The target is a redoxin domain-containing protein from Actinomycetes, possibly a single domain of it: IRGLHCPVCRKQLSELDKRLTDLREAGVGRVVAVSMESAERSAQLVEQWHLDNLPVAHGLSEEAARDWGLHLSHAIKDGEPDVFNEPGMFVLDQDGTLFWSSVASMPFGRPAVDDLIAGLRFVQKHDYPARGAA

The starting binder is a nanobody: QVQLVESGGRLVQTGGSLRLSCAASGDISSIYLEGWFRQAPGKEREFVAAILVDFGVTYYADSVAGRFTISRDNAKNTVALQMNSLKPEDTAIYYCAANKFIGRGRYYKYWGQGTQVTVSS

The predicted pose of the binder on its target:
Amino acid sequence: IRGLHCPVCRKQLSELDKRLTDLREAGVGRVVAVSMESAERSAQLVEQWHLDNLPVAHGLSEEAARDWGLHLSHAIKDGEPDVFNEPGMFVLDQDGTLFWSSVASMPFGRPAVDDLIAGLRFVQKHDYPARGAA
Amino acid sequence: QVQLVESGGRLVQTGGSLRLSCAASGDISSIYLEGWFRQAPGKEREFVAAILVDFGVTYYADSVAGRFTISRDNAKNTVALQMNSLKPEDTAIYYCAANKFIGRGRYYKYWGQGTQVTVSS
Repeated sequence: IRGLHCPVCRKQLSELDKRLTDLREAGVGRVVAVSMESAERSAQLVEQWHLDNLPVAHGLSEEAARDWGLHLSHAIKDGEPDVFNEPGMFVLDQDGTLFWSSVASMPFGRPAVDDLIAGLRFVQKHDYPARGAA
Repeated sequence: QVQLVESGGRLVQTGGSLRLSCAASGDISSIYLEGWFRQAPGKEREFVAAILVDFGVTYYADSVAGRFTISRDNAKNTVALQMNSLKPEDTAIYYCAANKFIGRGRYYKYWGQGTQVTVSS
């Protein structure tokens, strides 16, 4: 996620926080949100957004963000960090290999939580393999 | 191109401990995933443990959970497997493996030559 300055991130994480049981039933064992935010700002984010169930990690490095293929942005207004990552979603298998990814250059166009859950249920029901490996 | 070299495999007694190490060299930028696999004689290679390089998130096969610990020294680009409470069933060639995130994070692409671990009864 982008960080504390992002209301679209707030909406997405608030919904994920409420849907963790649905994700577990769809085969997801662990869910974590990650940002380049400091420990202090990440703690403020968790408190202000009432993320009681969703683990939130902080301190994603610029190098790590680029390694995972995330876009980076510079601040364009007050309240934004000098540098921060744009959104990405990564679903990993039990051996750490990538199963499903979605990367955006904008705060918009993220997978909807309902679509993610529906897709994961389809994968589970049909034993659907990871695609995009060619 | 990534080269992986395992070290530390040897003979140990049941209940003993052993630490394996894997050094990565070459074009190691963008490695996101490092892991250990093992293959016993007459069996298929099986997953043992993995670590996400950037986050330190770890994965373990059920057969080794609680006994083995994977860790990474980012400064030295080495990954280690601490093996405690060893059993004869842990006897195998242990392989270090890795993958890069350059559009293709579906399998472990890079493999070492392996190091033999033998656990005597």

The target site includes helical residues A64, D67 and W68, strand residues such as V34 and L92, and loops carrying R30, L60, D93 to L98 and A130 to A133. Numbering is sequential along each chain, without an antibody scheme, and every mutation is in the binder. All structures and outcomes here are computed predictions, untested by experiment.

## Trial 1

Binder Y32 lies against target W68 and hydrogen-bonds to the target's L98 backbone, F101 contacts target W68, F90 and L98, and G103 has no lasting contact. What follows from Y to R at position 32, F to I at 101 and G to T at 103?

Predicted binding is essentially unchanged, so the starting design remains the current lead. R32 forms a salt bridge with target D67, I101 meets target W68 and L92, and T103 grazes target L98. The new charge pair may merely offset lost aromatic contacts.

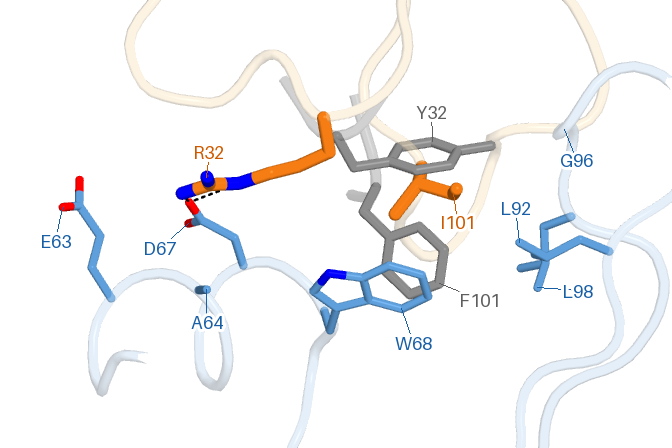
Y to R at 32 and F to I at 101 near target D67, W68, L92 and L98, with old side chains gray, new ones orange and target residues blue. The close-ups each come from a single predicted structure, whose polar contacts are dashed; only those that persist from model to model count as bonds in the text.

## Trial 2

Binder L33 rests on target G96 and T97. D54 hydrogen-bonds to target W68 near the like-charged D67, and Y108 contacts target T97 and hydrogen-bonds to the D95 backbone. How does the design fare with L to N at position 33, D to G at 54 and Y to R at 108?

It is predicted to bind worse and is dropped. N33 only brushes target G96, G54 and R108 have no stable partners, and the binder repositions. Several supports vanish together, so none can be blamed alone.

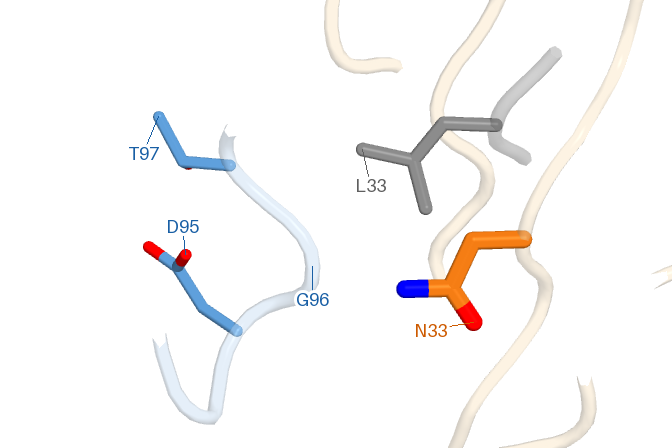
L to N at 33 beside target D95, G96 and T97.

## Trial 3

Binder Y107 only skims target T97. What does Y to T at position 107 do?

Predicted binding holds level, and the current lead stays. Threonine makes the same faint contact, suggesting that the ring contributes little.

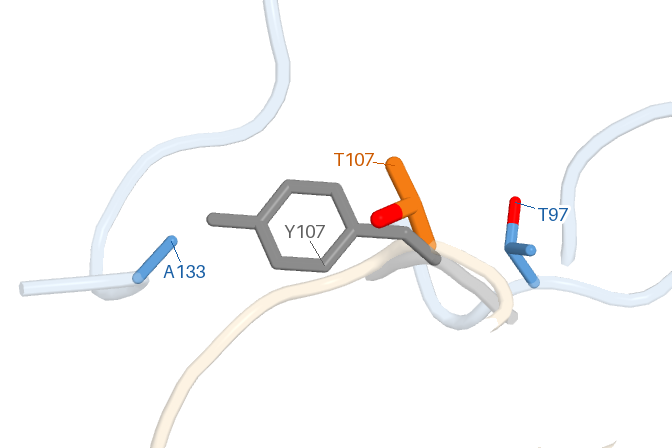
Y to T at 107 near target T97 and A133.

## Trial 4

Binder Y59, in CDR2, lies against target Q94 and G96. What is the effect of Y to F at position 59?

Predicted binding is improved, and this becomes the current lead. F59 keeps those contacts and adds target L92, while binder I102 takes over from F101 against target W68 and L98. Removing the hydroxyl probably lets the ring settle against the nonpolar leucine.

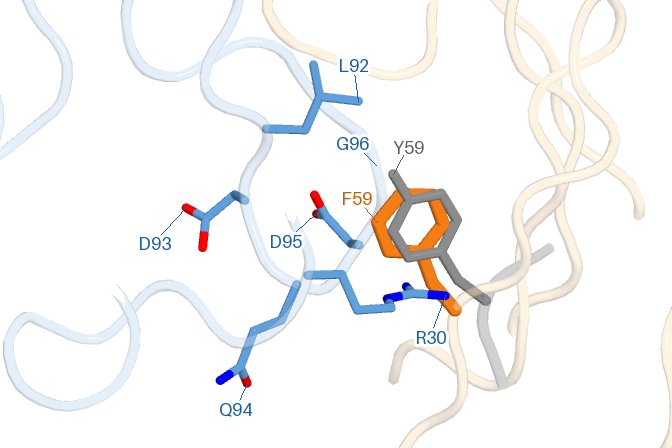
Y to F at 59 beside target L92, Q94 and G96.

## Trial 5

Binder I102, in CDR3, now contacts target W68, F90 and L98. What happens with I to W at position 102?

The prediction is about the same, and the mutation is not kept. W102 finds no lasting contact, but binder F101 returns to target W68, so neighboring residues may substitute for each other.

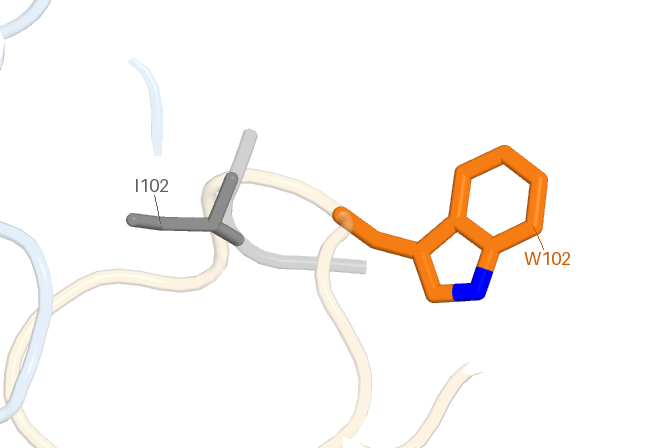
I to W at 102, with the old binder overlaid on the new pose and no target residue close enough to draw.

## Trial 6

In the current lead, binder R104 has no persistent contact and Y107 skims target T97. What comes of R to P at position 104 and Y to K at 107?

The pair comes out ahead in the prediction and is carried forward. P104 nestles against target L98 and G132, while K107 remains peripheral. Proline may stiffen CDR3 while adding nonpolar contact, though neither mutation is tried alone.

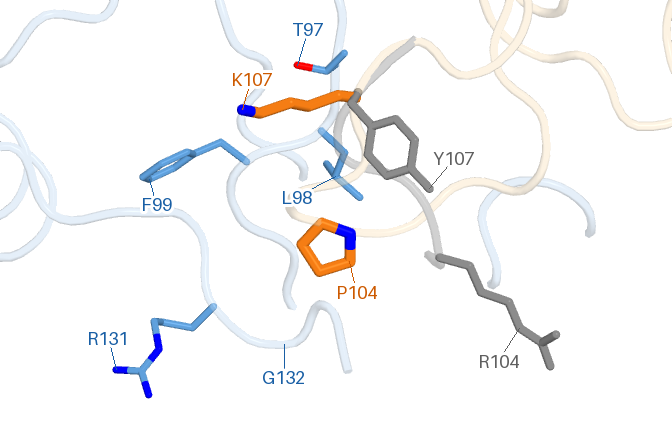
R to P at 104 and Y to K at 107 near target T97, L98 and G132, with the old binder overlaid on the new pose.

## Trial 7

Binder L33 covers target G96 and T97, and F55 contacts target L60 and W68. What about L to G at position 33 with F to L at 55?

Predicted binding is reduced, so both are discarded. G33 loses its contacts, and L55 retains only target W68. Both smaller residues bury less surface, a plausible shared cause.

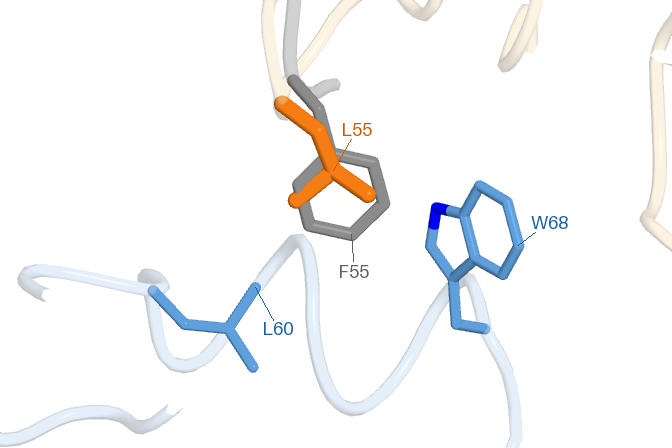
F to L at 55 beside target L60 and W68.

## Trial 8

Binder P104 sits against target L98 and G132, K107 grazes target T97, and Y108 holds target D95 and T97. What results from P to R at position 104, K to Y at 107 and Y to R at 108?

The variant is predicted to bind far worse and is set aside. Y107 hydrogen-bonds to target T97, but neither arginine engages, and the binder shifts. This undoes trial 6 and again removes Y108. Both variants with R108 move, hinting that the tyrosine anchors the binder.

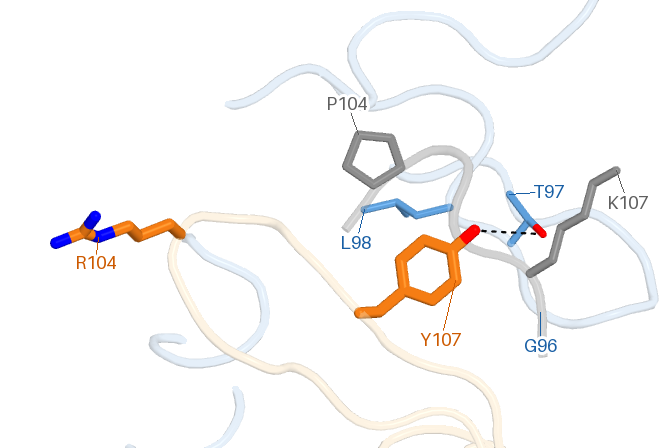
P to R at 104 and K to Y at 107 near target G96, T97 and L98, with the old binder overlaid on the new pose.

## Trial 9

Binder D54 contacts target A64 and W68 near D67, the T58 backbone hydrogen-bonds to target R30, and F59 meets target L92, Q94 and G96. How do D to E at position 54, T to I at 58 and F to Y at 59 fare?

Together they are computed to be strongly unfavorable and are not kept. E54 exchanges the bond to target W68 for one to the S61 backbone, I58 preserves the backbone bond, and Y59 trades target L92 for R30. Losing L92 fits trial 4, but the other mutations may contribute.

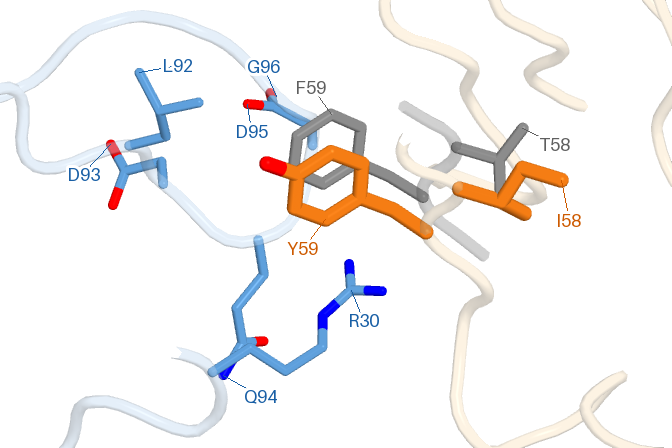
F to Y at 59 and T to I at 58 near target R30, L92, Q94 and G96.

## Trial 10

Binder V57 makes glancing contact with target R30. Does V to I at position 57 matter?

Predicted binding is unchanged, as is the current lead. Isoleucine is equally marginal, so its extra carbon apparently finds nothing to fill.

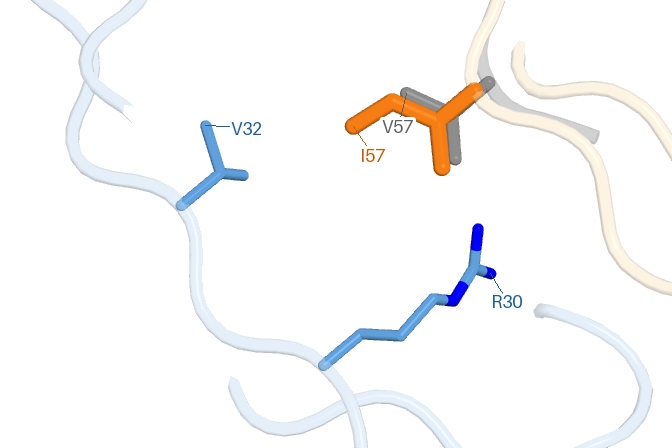
V to I at 57 near target R30 and V32.

## Trial 11

Binder N99, at the base of CDR3, has no regular contact with the target. What does N to L at position 99 bring?

Predicted binding is greatly reduced, and the mutation is dropped. No reliable bound arrangement emerges, so contacts cannot explain the result. An effect on loop shape is possible.

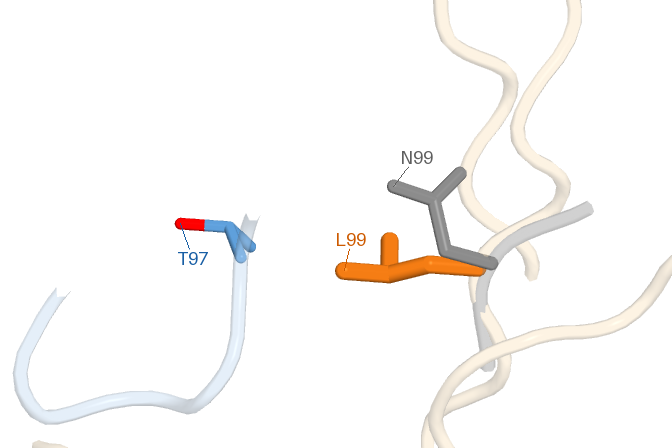
N to L at 99 near target T97, with the variant overlaid on the earlier pose.

## Trial 12

Binder F59 spans target L92, Q94 and G96. What follows from F to V at position 59?

This is predicted to diminish binding, so phenylalanine stays. Valine just brushes target Q94 and seems too short to reach the rest.

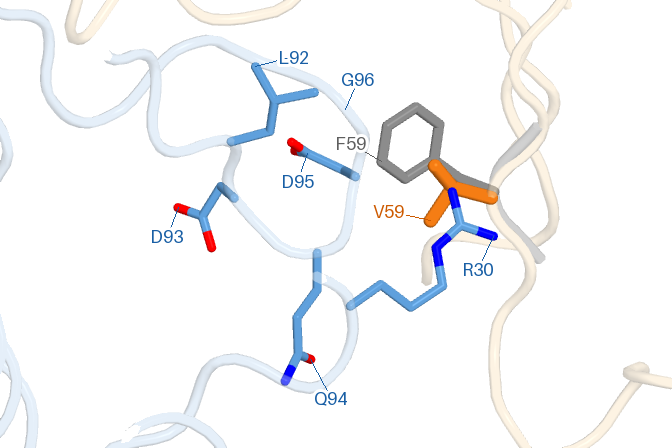
F to V at 59 beside target L92, Q94 and G96.

## Trial 13

Binder F55 contacts target L60 and W68, while N99 has no settled partner. What happens with F to L at position 55 and N to L at 99?

The pair falls far behind in the prediction and is discarded. The binder's placement is again uncertain. The mutation at 99 does this alone, so little can be learned about 55.

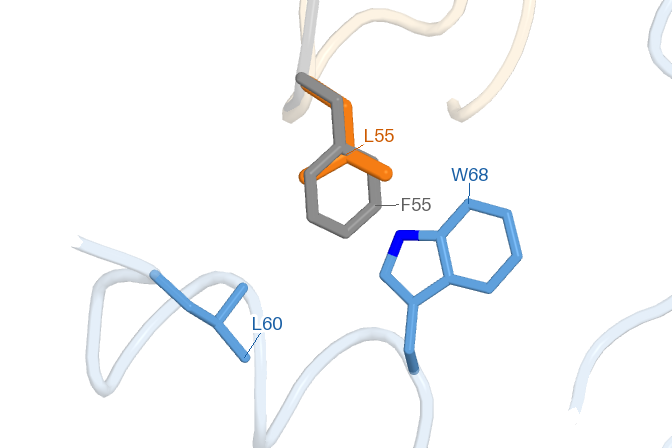
F to L at 55 near target L60 and W68, with the variant overlaid on the earlier pose.

## Trial 14

Binder I28 and N99 lack lasting target contacts, while D54 touches target A64 and hydrogen-bonds to W68, close to the acidic D67. What comes of I to T at position 28, D to L at 54 and N to L at 99?

The combination is predicted to boost binding and becomes the current lead. L54 lies against target W68, L99 grazes target T97, and T28 stays clear. Binder F55 exchanges target W68 for V34.

Replacing a repelled charge with nonpolar contact plausibly helps, though no trial isolates it. The effect of L99 evidently depends on the accompanying mutations, for reasons the contacts do not reveal.

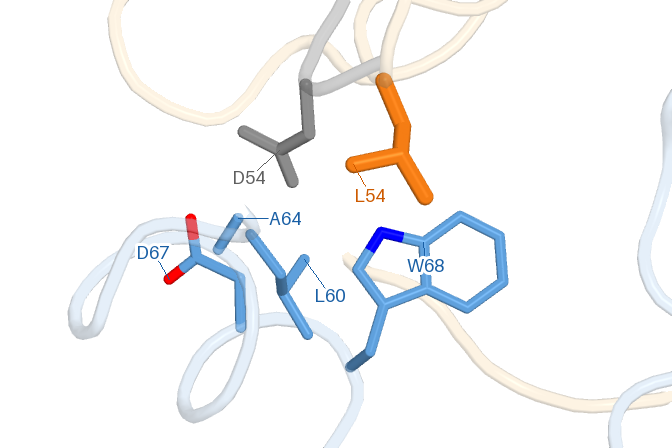
D to L at 54 beside target L60, A64, D67 and W68.

## Trial 15

Binder G103 lightly touches target L98. What does G to L at position 103 do?

The mutation is computed to be unfavorable and is dropped. Leucine gains no real contact, and binder L54 slips from target W68 toward E63 and A64. Its bulk may disturb the loops, although threonine was tolerated among the mutations of trial 1.

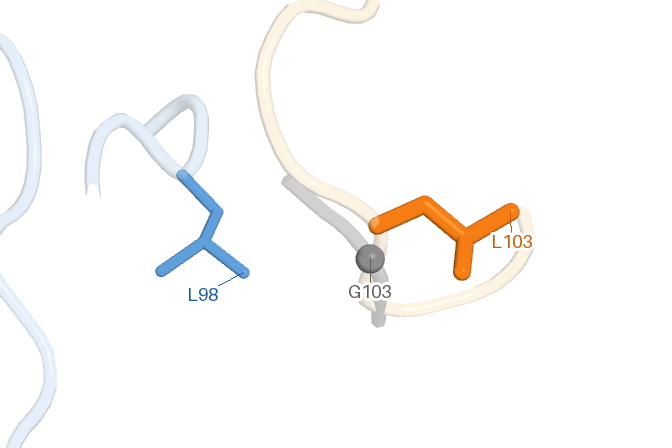
G to L at 103 near target L98.

## Trial 16

Binder F59 still rests against target L92, Q94 and G96. How does F to W at position 59 fare?

The variant is predicted to bind far worse, and phenylalanine is retained. Tryptophan touches the same residues, so the contacts do not explain so large a loss. The bigger ring may fit awkwardly.

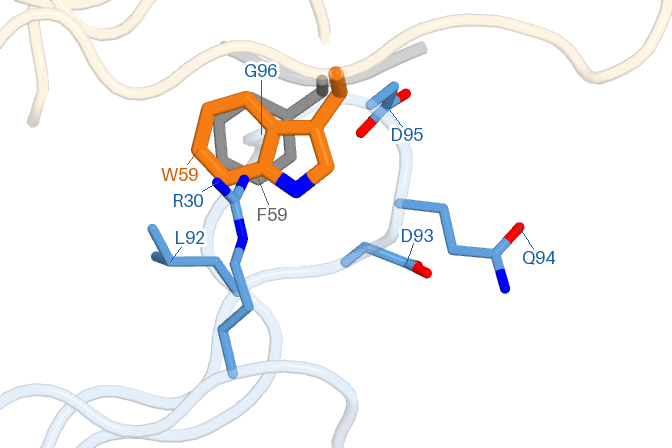
F to W at 59 beside target L92, Q94 and G96.

## Trial 17

Binder V57 still skims target R30. What does V to I at position 57 do in this background?

Predicted binding is again unchanged, and valine stays. Isoleucine makes the same slight contact, consistent with a position at the interface's edge.

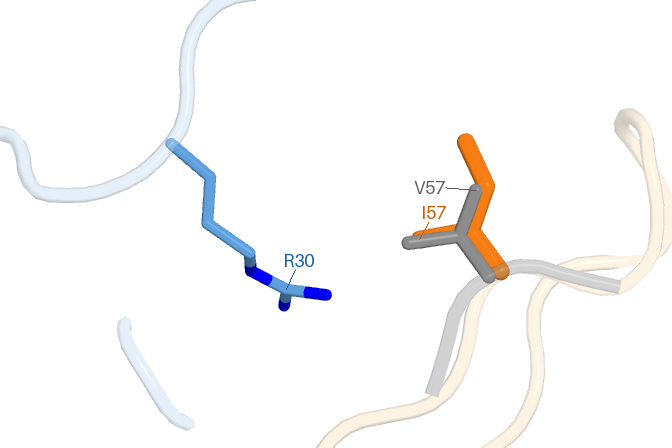
V to I at 57 near target R30.

## What this target wants

The overall best design comes from trial 14: QVQLVESGGRLVQTGGSLRLSCAASGDTSSIYLEGWFRQAPGKEREFVAAILVLFGVTFYADSVAGRFTISRDNAKNTVALQMNSLKPEDTAIYYCAALKFIGPGRKYKYWGQGTQVTVSS

It carries T28, L54, F59, L99, P104 and K107, has a confidently modelled interface, and is predicted to bind far better than the starting design.

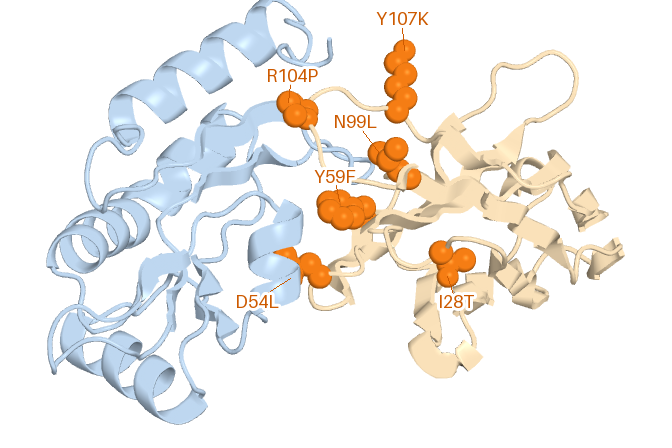
The final complex, with the target pale blue, the binder pale orange and side chains that differ from the start as orange spheres.

The predictions favor nonpolar coverage of target W68, supplied by binder L52, L54 and I102, with F55 against target V34, G59 and L60. The clearest preference is phenylalanine at binder 59, which reaches target L92 and fares better than tyrosine, valine or tryptophan.

Along target D95 to L98, the favored design keeps binder L33, F47 and Y108 and adds P104. Backbone hydrogen bonds join binder G105 to target L98 and binder T58 to target R30. Binder positions 57 and 107 appear tolerant of the substitutions tried.

The predictions argue against leucine at binder 103, or at 99 without its accompanying mutations. With less certainty, since these changes come in groups, they also discourage an acidic residue at 54, smaller side chains at 33 and 55, and arginine at 108.